# Swaps in a 63-residue minibinder against FilR1

The target is the Methanogenesis regulatory protein FilR1 middle domain-containing protein from Methanobrevibacter.

Target sequence: MSSNFDNIDNQERFWEDHAIKSIPTRFLKGISSFSGVSSVKSSITEFAKPINVYLENIKKSTDICMILPVFSKIFMDSIYEALIDHEGHLDLLTTKTIYDLIVKSDSENYFKALVRDKKIDYYIVEDISNIFFTVSDIFASIFLFYDDSVFDNSEMLLVDGESGIEDAYRFYNSYKKYILK

Starting binder sequence: MRNLIAVPRSLIAPDGRYYRDYFFVDGRVVGFVRVDAKTREVLEVAADRPEDIDQMLETVRRL

Structure prediction before any mutation:
Amino acid sequence: MSSNFDNIDNQERFWEDHAIKSIPTRFLKGISSFSGVSSVKSSITEFAKPINVYLENIKKSTDICMILPVFSKIFMDSIYEALIDHEGHLDLLTTKTIYDLIVKSDSENYFKALVRDKKIDYYIVEDISNIFFTVSDIFASIFLFYDDSVFDNSEMLLVDGESGIEDAYRFYNSYKKYILK
Amino acid sequence: MRNLIAVPRSLIAPDGRYYRDYFFVDGRVVGFVRVDAKTREVLEVAADRPEDIDQMLETVRRL
């Protein structure tokens, strides 16, 4: 009930303020139907609130699926910590450019070892949507880009209810089939 | 800024346009500077504590 109102309001402003150019409309409609979506925004006294909320949730996650159009060492280090601490798994869709940065930044060989041990499955695609999408057993999240392809750290859609998380897994699996053909 | 300075690099997929973000960490992300990766022009700066901004900008300038 209240989640539906939050979902509608969040999505209208969230999508209108950002550029979403590389994803078919049917996938945007799927996201708009997620149950229990809320918005996490930067504030004057906590500019990095979206990033910090994301990192807190990743560190508690076990099974993670990700559409990754941006590189961040902090995100990757938190993922490695979660996978090691929980004997978890990452399913990763990314590009060659982002993959190369992941490998280059992996001075302690965490990514390499996790791939070897089949804790990370990754797929390199040429054209990935400009949506930073994450779903795990405990949350889902979406970050977007501005019109000029600048990643927006200041706002994140968050899903932390079981029904919405299941919706997010279905979205990821459908998107994965689409992008991998 | 405290002594713990993380210099994580965030790159947007390069089709000739990308930015470099510098996240400053003290237990959590507490500061951020965004530069144009080619020109090094500071495009955005923010911090939980405004007094950290000068140190953050100087750190980015040296990198």

No binding was measured for any design here; structures and outcomes alike are computed predictions.

## 1. F23A

Does F23A bring about stronger predicted binding than that of the parent sequence, meaning the best design so far? F23 lies on the binder's strand 3. The parent has no reliable predicted placement on the target, so its contacts cannot be read.

Result: No, predicted binding weakens. The variant has no reliable placement either, so contacts cannot explain the drop. Losing a large aromatic side chain may cost nonpolar surface. The parent stays.

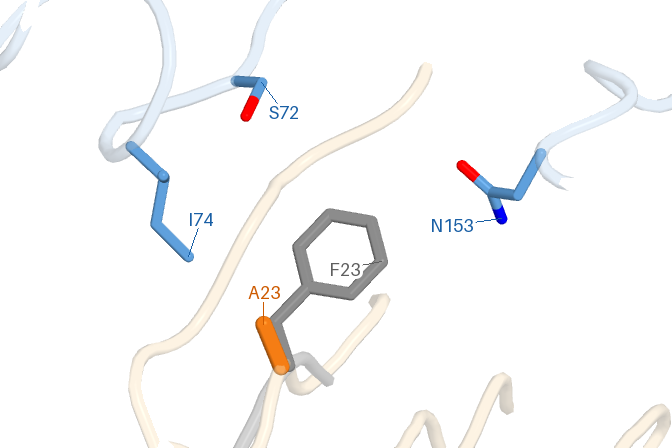
Close-up of F23A, with the old side chain gray, the new one orange, and the target's S72, I74 and N153 blue. Each close-up shows one of several predicted models, with close polar atoms joined by dashes; some don't hold up in repeat predictions, and the text doesn't count them.

## 2. A46S

How does A46S look for predicted binding? A46 sits on the binder's strand 5, and its contacts in the parent are again unreadable.

Result: Poor; binding is predicted to deteriorate. S46 has no dependable placement, so the contacts give no reason. Serine is more polar than alanine, which may suit this spot less well. The parent is unchanged.

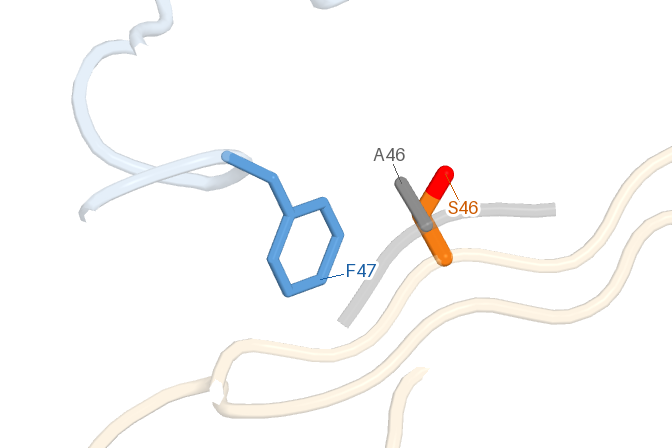
Close-up of A46S beside the target's F47.

## 3. R9Q + L11Y + Y19F

Label the R9Q + L11Y + Y19F variant as gain, loss, or neutral with respect to predicted binding. R9 is in a loop, L11 on strand 2 and Y19 on strand 3, all without readable contacts.

Result: Gain, a plain one by prediction, and a confident pose appears. Q9 rests against the target's V70 and S72 and hydrogen-bonds to S72. Y11 meets V70, F145 and F151, with a side-chain hydrogen bond to the backbone of F151. F19 lies against V150. The new nonpolar contacts probably help, but the three swaps cannot be separated. All three carry forward.

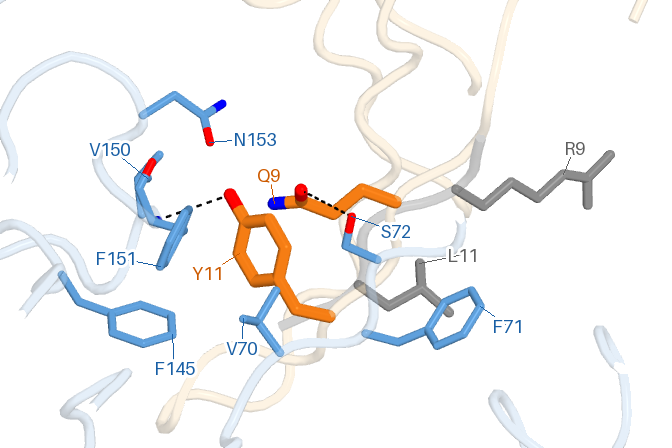
Close-up of R9Q and L11Y with the target's V70, F71, S72, F145, V150, F151 and N153.

## 4. R17H + A47K

Does R17H + A47K bring about stronger predicted binding than that of the parent sequence? The side chain of R17, in a loop, hydrogen-bonds to the backbone of the target's D148. A47, on strand 5, only grazes the target's I44 and F47.

Result: No, predicted binding weakens. H17 holds no steady contact and K47 still only grazes I44 and F47. Elsewhere, the binder's F32 gains the target's F47 while F23 loses I74. The missing R17 hydrogen bond is a likely cost, though K47 may share the blame. Neither swap is kept.

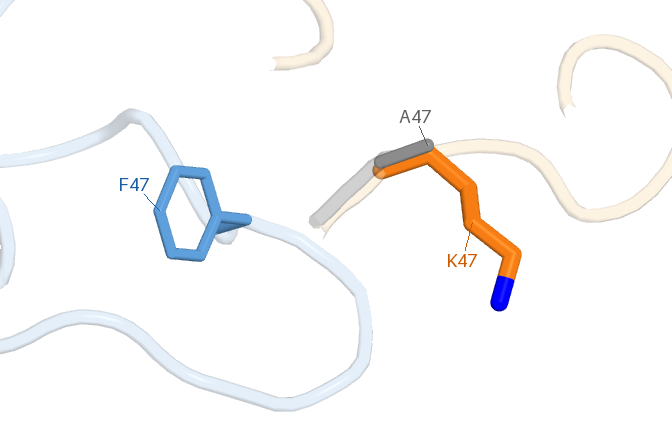
Close-up of A47K beside the target's F47.

## 5. Q9H + A47F

How does Q9H + A47F look for predicted binding? Q9 touches the target's V70 and S72 and hydrogen-bonds to S72; A47 makes only light contact with I44 and F47.

Result: Very poor; binding is predicted to deteriorate sharply. The confident pose disappears, leaving no contacts to interpret. Losing Q9's polar contact may matter, but F47 on the binder arrives at the same time. The parent stays.

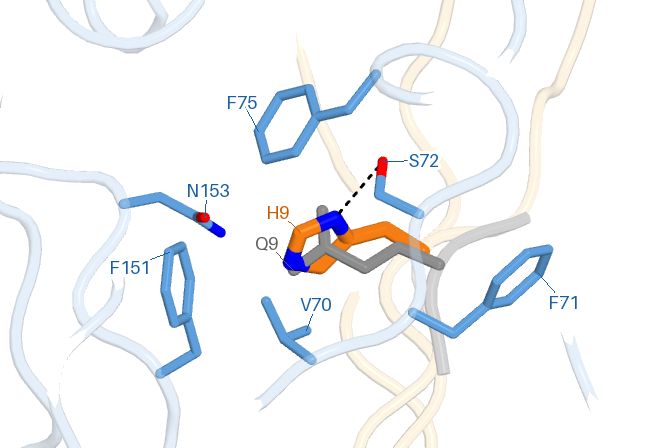
Close-up of Q9H with the target's V70, F71, S72, F75, F151 and N153.

## 6. Q9E + P14R

Label the Q9E + P14R variant as gain, loss, or neutral with respect to predicted binding. Q9 has the contacts just described, and P14, in a loop, lies against the target's N130 and S149.

Result: Loss, and a large one by prediction. Again no trustworthy pose remains. Both swaps introduce charge where the parent has none, which may be unfavorable, but the pair cannot be untangled. Neither is kept.

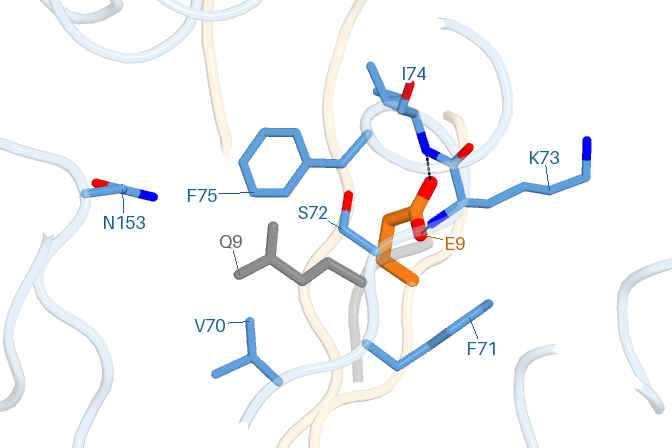
Close-up of Q9E with the target's V70, F71, S72, K73, I74, F75 and N153.

## 7. Y11F + R17E + F23A

Does Y11F + R17E + F23A bring about stronger predicted binding than that of the parent sequence? Y11 touches the target's V70, F145 and F151 and hydrogen-bonds to the backbone of F151. R17 hydrogen-bonds to the backbone of D148. F23 lies against I74 and N153.

Result: No, predicted binding weakens. The pose shifts. F11 meets V70, S72, F75 and F151, E17 has no steady contact, and A23 only brushes I74. The binder's I12 gains L101, but Q9 loses V70, P14 loses S149, and S10 loses its backbone pairing with F71. Alanine's small size probably costs contact at 23, in keeping with F23A alone, though the other swaps may contribute. The parent stays.

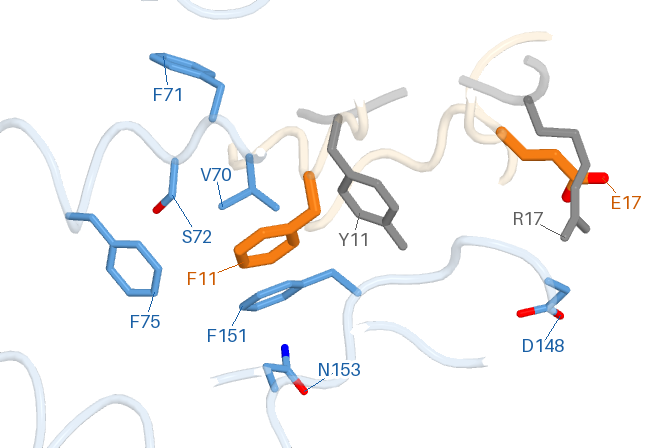
Close-up of Y11F and R17E with the target's V70, F71, S72, F75, D148, F151 and N153.

## 8. D21S + F32M

How does D21S + F32M look for predicted binding? D21, on strand 3, hydrogen-bonds to the target's N153, which F32, on strand 4, only grazes.

Result: Promising: binding is predicted to improve plainly. S21 has no steady contact, while M32 settles against the target's F47. The pose shifts: S10 now pairs through its backbone with K73 instead of F71, and I12 pairs with F71 and also packs against it. Q9 loses V70 and S72. The nonpolar match between M32 and F47 may help, but the swaps are untested apart. Both carry forward.

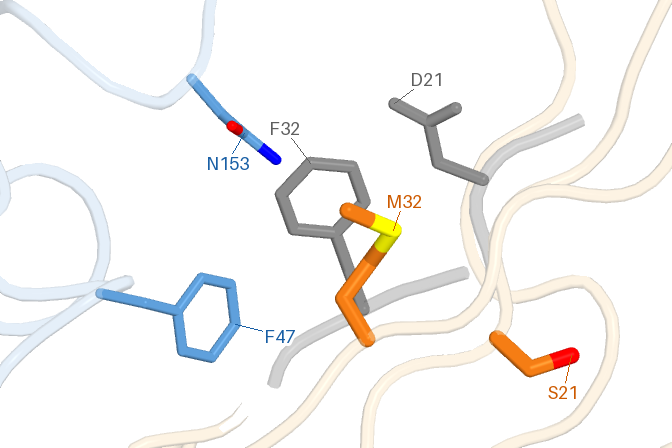
Close-up of D21S and F32M with the target's F47 and N153.

## 9. Y11L

Label the Y11L variant as gain, loss, or neutral with respect to predicted binding. In the shifted pose, Y11 touches the target's V70 and F151.

Result: Gain, and a large one by prediction. L11 touches the same two residues, and the binder's R20 gains a hydrogen bond to N153. A fully nonpolar side chain may suit V70 and F151, yet the contacts do not account for the size of the effect. Y11L restores the starting residue, so L11Y need not have helped within its earlier trio. This swap carries forward.

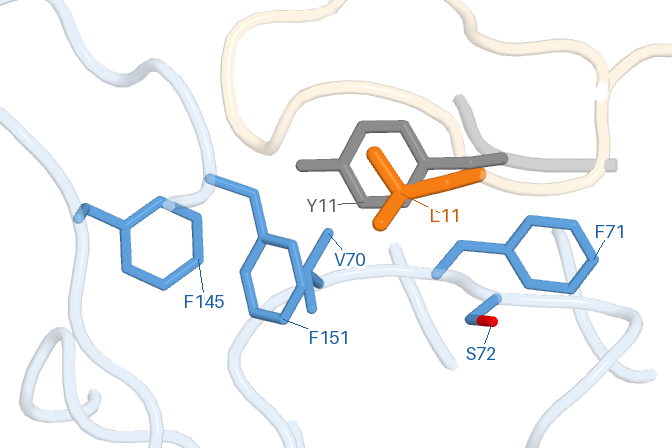
Close-up of Y11L with the target's V70, F71, S72, F145 and F151.

## 10. R20Q + A47Y

Does R20Q + A47Y bring about stronger predicted binding than that of the parent sequence? R20, on strand 3, packs against the target's F151, hydrogen-bonds to its backbone, and hydrogen-bonds to N153. A47 grazes I44 and F47.

Result: No; predicted binding roughly matches the parent's. Q20 makes only slight contact with F151 and N153, and Y47 with F47. The thinner contacts would suggest a loss, so they do not explain this result. The parent stays.

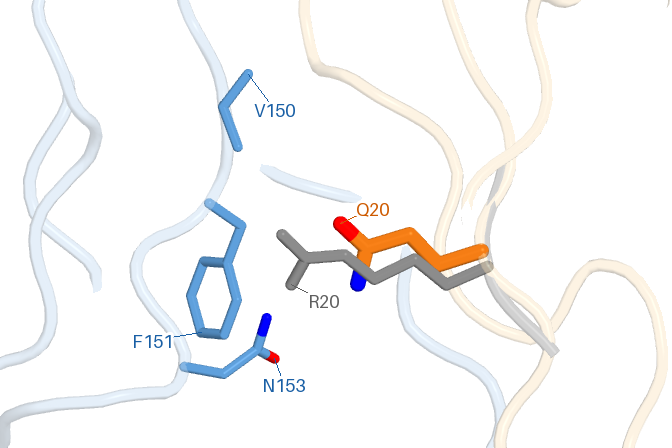
Close-up of R20Q with the target's V150, F151 and N153.

## 11. D15F + Y22R

How does D15F + Y22R look for predicted binding? D15, in a loop, grazes the target's S149. Y22, on strand 3, packs against I51 and I74 and hydrogen-bonds to N153.

Result: Very poor; binding is predicted to deteriorate sharply, with no confident pose left. A charged arginine probably suits the nonpolar I51 and I74 less well than tyrosine, though D15F may contribute. Neither swap is kept.

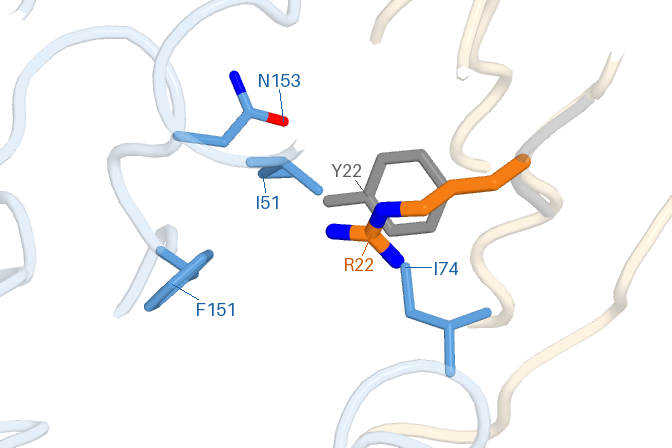
Close-up of Y22R, laid onto the earlier design's pose, with the target's I51, I74, F151 and N153.

## 12. I12V + P14F + A46Q

Label the I12V + P14F + A46Q variant as gain, loss, or neutral with respect to predicted binding. I12 pairs through its backbone with the target's F71 and packs against F71 and L101. P14 touches V70 and F145, and A46 touches F47.

Result: Loss, a plain one by prediction. V12 keeps every contact of I12. F14 trades V70 and F145 for S149. Q46 keeps F47 and gains a hydrogen bond to N153, while the binder's Y22 loses its own. Giving up nonpolar neighbors at 14 is a plausible cost, but not an isolated one. The parent stays.

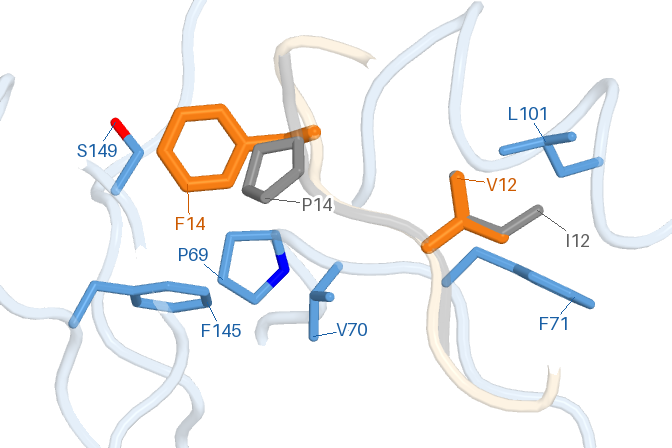
Close-up of I12V and P14F with the target's P69, V70, F71, L101, F145 and S149.

## 13. D48F

Does D48F bring about stronger predicted binding than that of the parent sequence? D48, in a loop, packs against the target's T45, and its side chain hydrogen-bonds to the backbone of F47.

Result: No, predicted binding weakens greatly. F48 still touches T45, but the hydrogen bond is gone. Elsewhere, R20 loses its packing on F151, and V29 its packing on F47. Phenylalanine's side chain cannot form the hydrogen bond that aspartate makes, a likely reason for the loss. The parent stays.

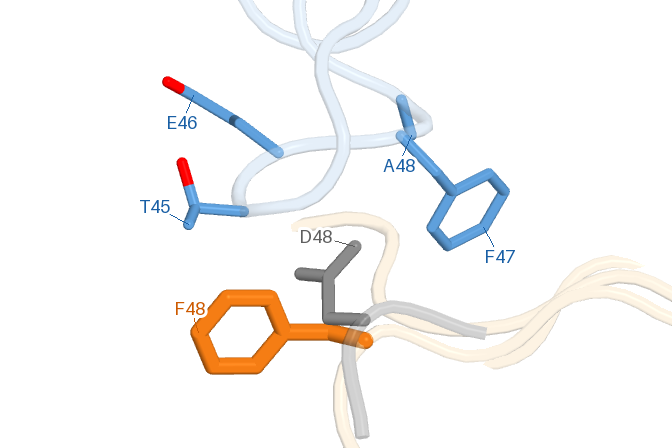
Close-up of D48F with the target's T45, E46, F47 and A48.

## 14. S10W

How does S10W look for predicted binding? S10, on strand 2, uses its backbone to hydrogen-bond to the target's S72 and to pair with the backbone of K73.

Result: Very poor; binding is predicted to deteriorate sharply. W10 packs against K73, but both backbone links vanish. L11 gains S72, while Y18 loses its hydrogen bond to the backbone of S149 and R20 loses both F151 packing and its N153 bond. Tryptophan's bulk probably disturbs the close backbone pairing. The parent stays.

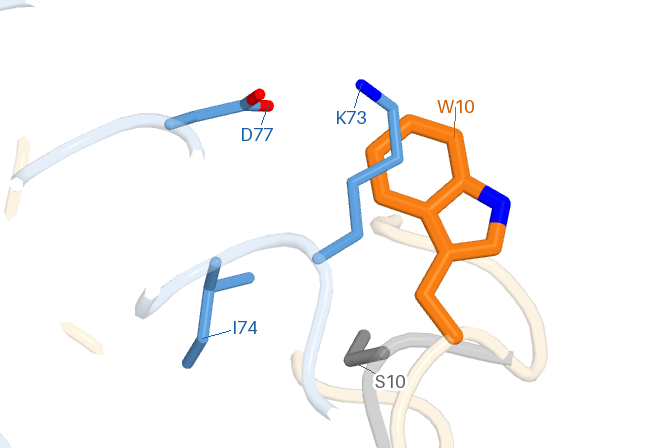
Close-up of S10W with the target's K73, I74 and D77.

## 15. I12R + P14M + D48E

Label the I12R + P14M + D48E variant as gain, loss, or neutral with respect to predicted binding. I12 pairs with and packs against the target's F71 and also touches L101; P14 touches V70 and F145; D48 touches T45 and hydrogen-bonds to the backbone of F47.

Result: Loss, and a large one by prediction. R12 keeps the backbone pairing and L101 but not the packing on F71. M14 touches V70 and I98. E48 sits against E46, without the bond to F47. L11 gains S72 and F24 gains L55, while V29 loses F47. Like charges at E48 and E46 may repel, but no swap is isolated. The parent stays.

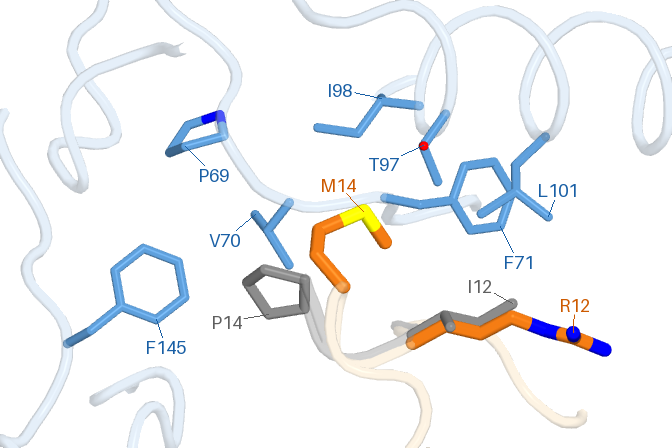
Close-up of I12R and P14M with the target's P69, V70, F71, T97, I98, L101 and F145.

## The final design and what this target wants

The best design is the Y11L variant, predicted to bind far better than the start. It differs from the start by R9Q, Y19F, D21S and F32M, with L11 restored.

Final binder sequence: MRNLIAVPQSLIAPDGRYFRSYFFVDGRVVGMVRVDAKTREVLEVAADRPEDIDQMLETVRRL

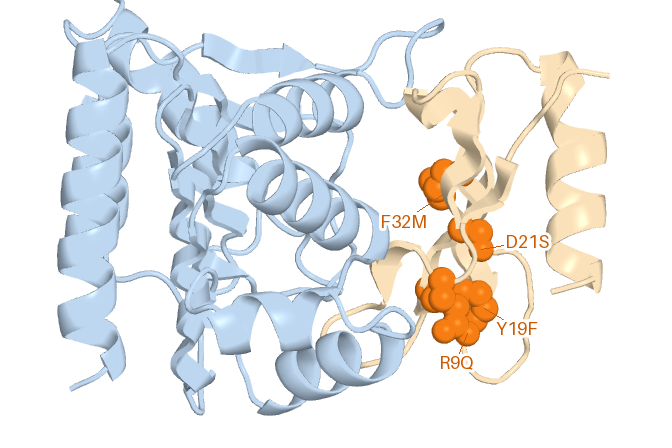
The whole final complex, with the target pale blue, the binder pale orange, and the side chains that differ from the start shown as orange spheres.

The predictions favor a binder whose strand 2 pairs with the target's stretch from F71 to K73. Position 10 seems to want a small residue there, since tryptophan alone is costly. Position 11 favors leucine over tyrosine against V70 and F151. Position 12 suits a nonpolar side chain facing F71 and L101; arginine fares badly, but only in company. Proline at 14 meets V70 and F145, and none of its replacements appears in a winning variant, though none is tested alone.

On strand 3, an aromatic at 23 is favored over alanine, and Y22 combines nonpolar contact with I51 and I74 with a hydrogen bond to N153. R20 makes several contacts, yet glutamine there, alongside A47Y, costs nothing overall. Around the target's F47, M32, V29 and A46 supply nonpolar contact, while D48 adds a hydrogen bond to its backbone; phenylalanine at 48 is clearly disfavored. R28 adds a salt bridge with E56.

What to avoid, then, is bulk at 10, loss of the polar group at 48 and, more tentatively, charge at 12, 14 or 22. Position 47 touches the target only lightly, and no swap tried there brings a predicted gain.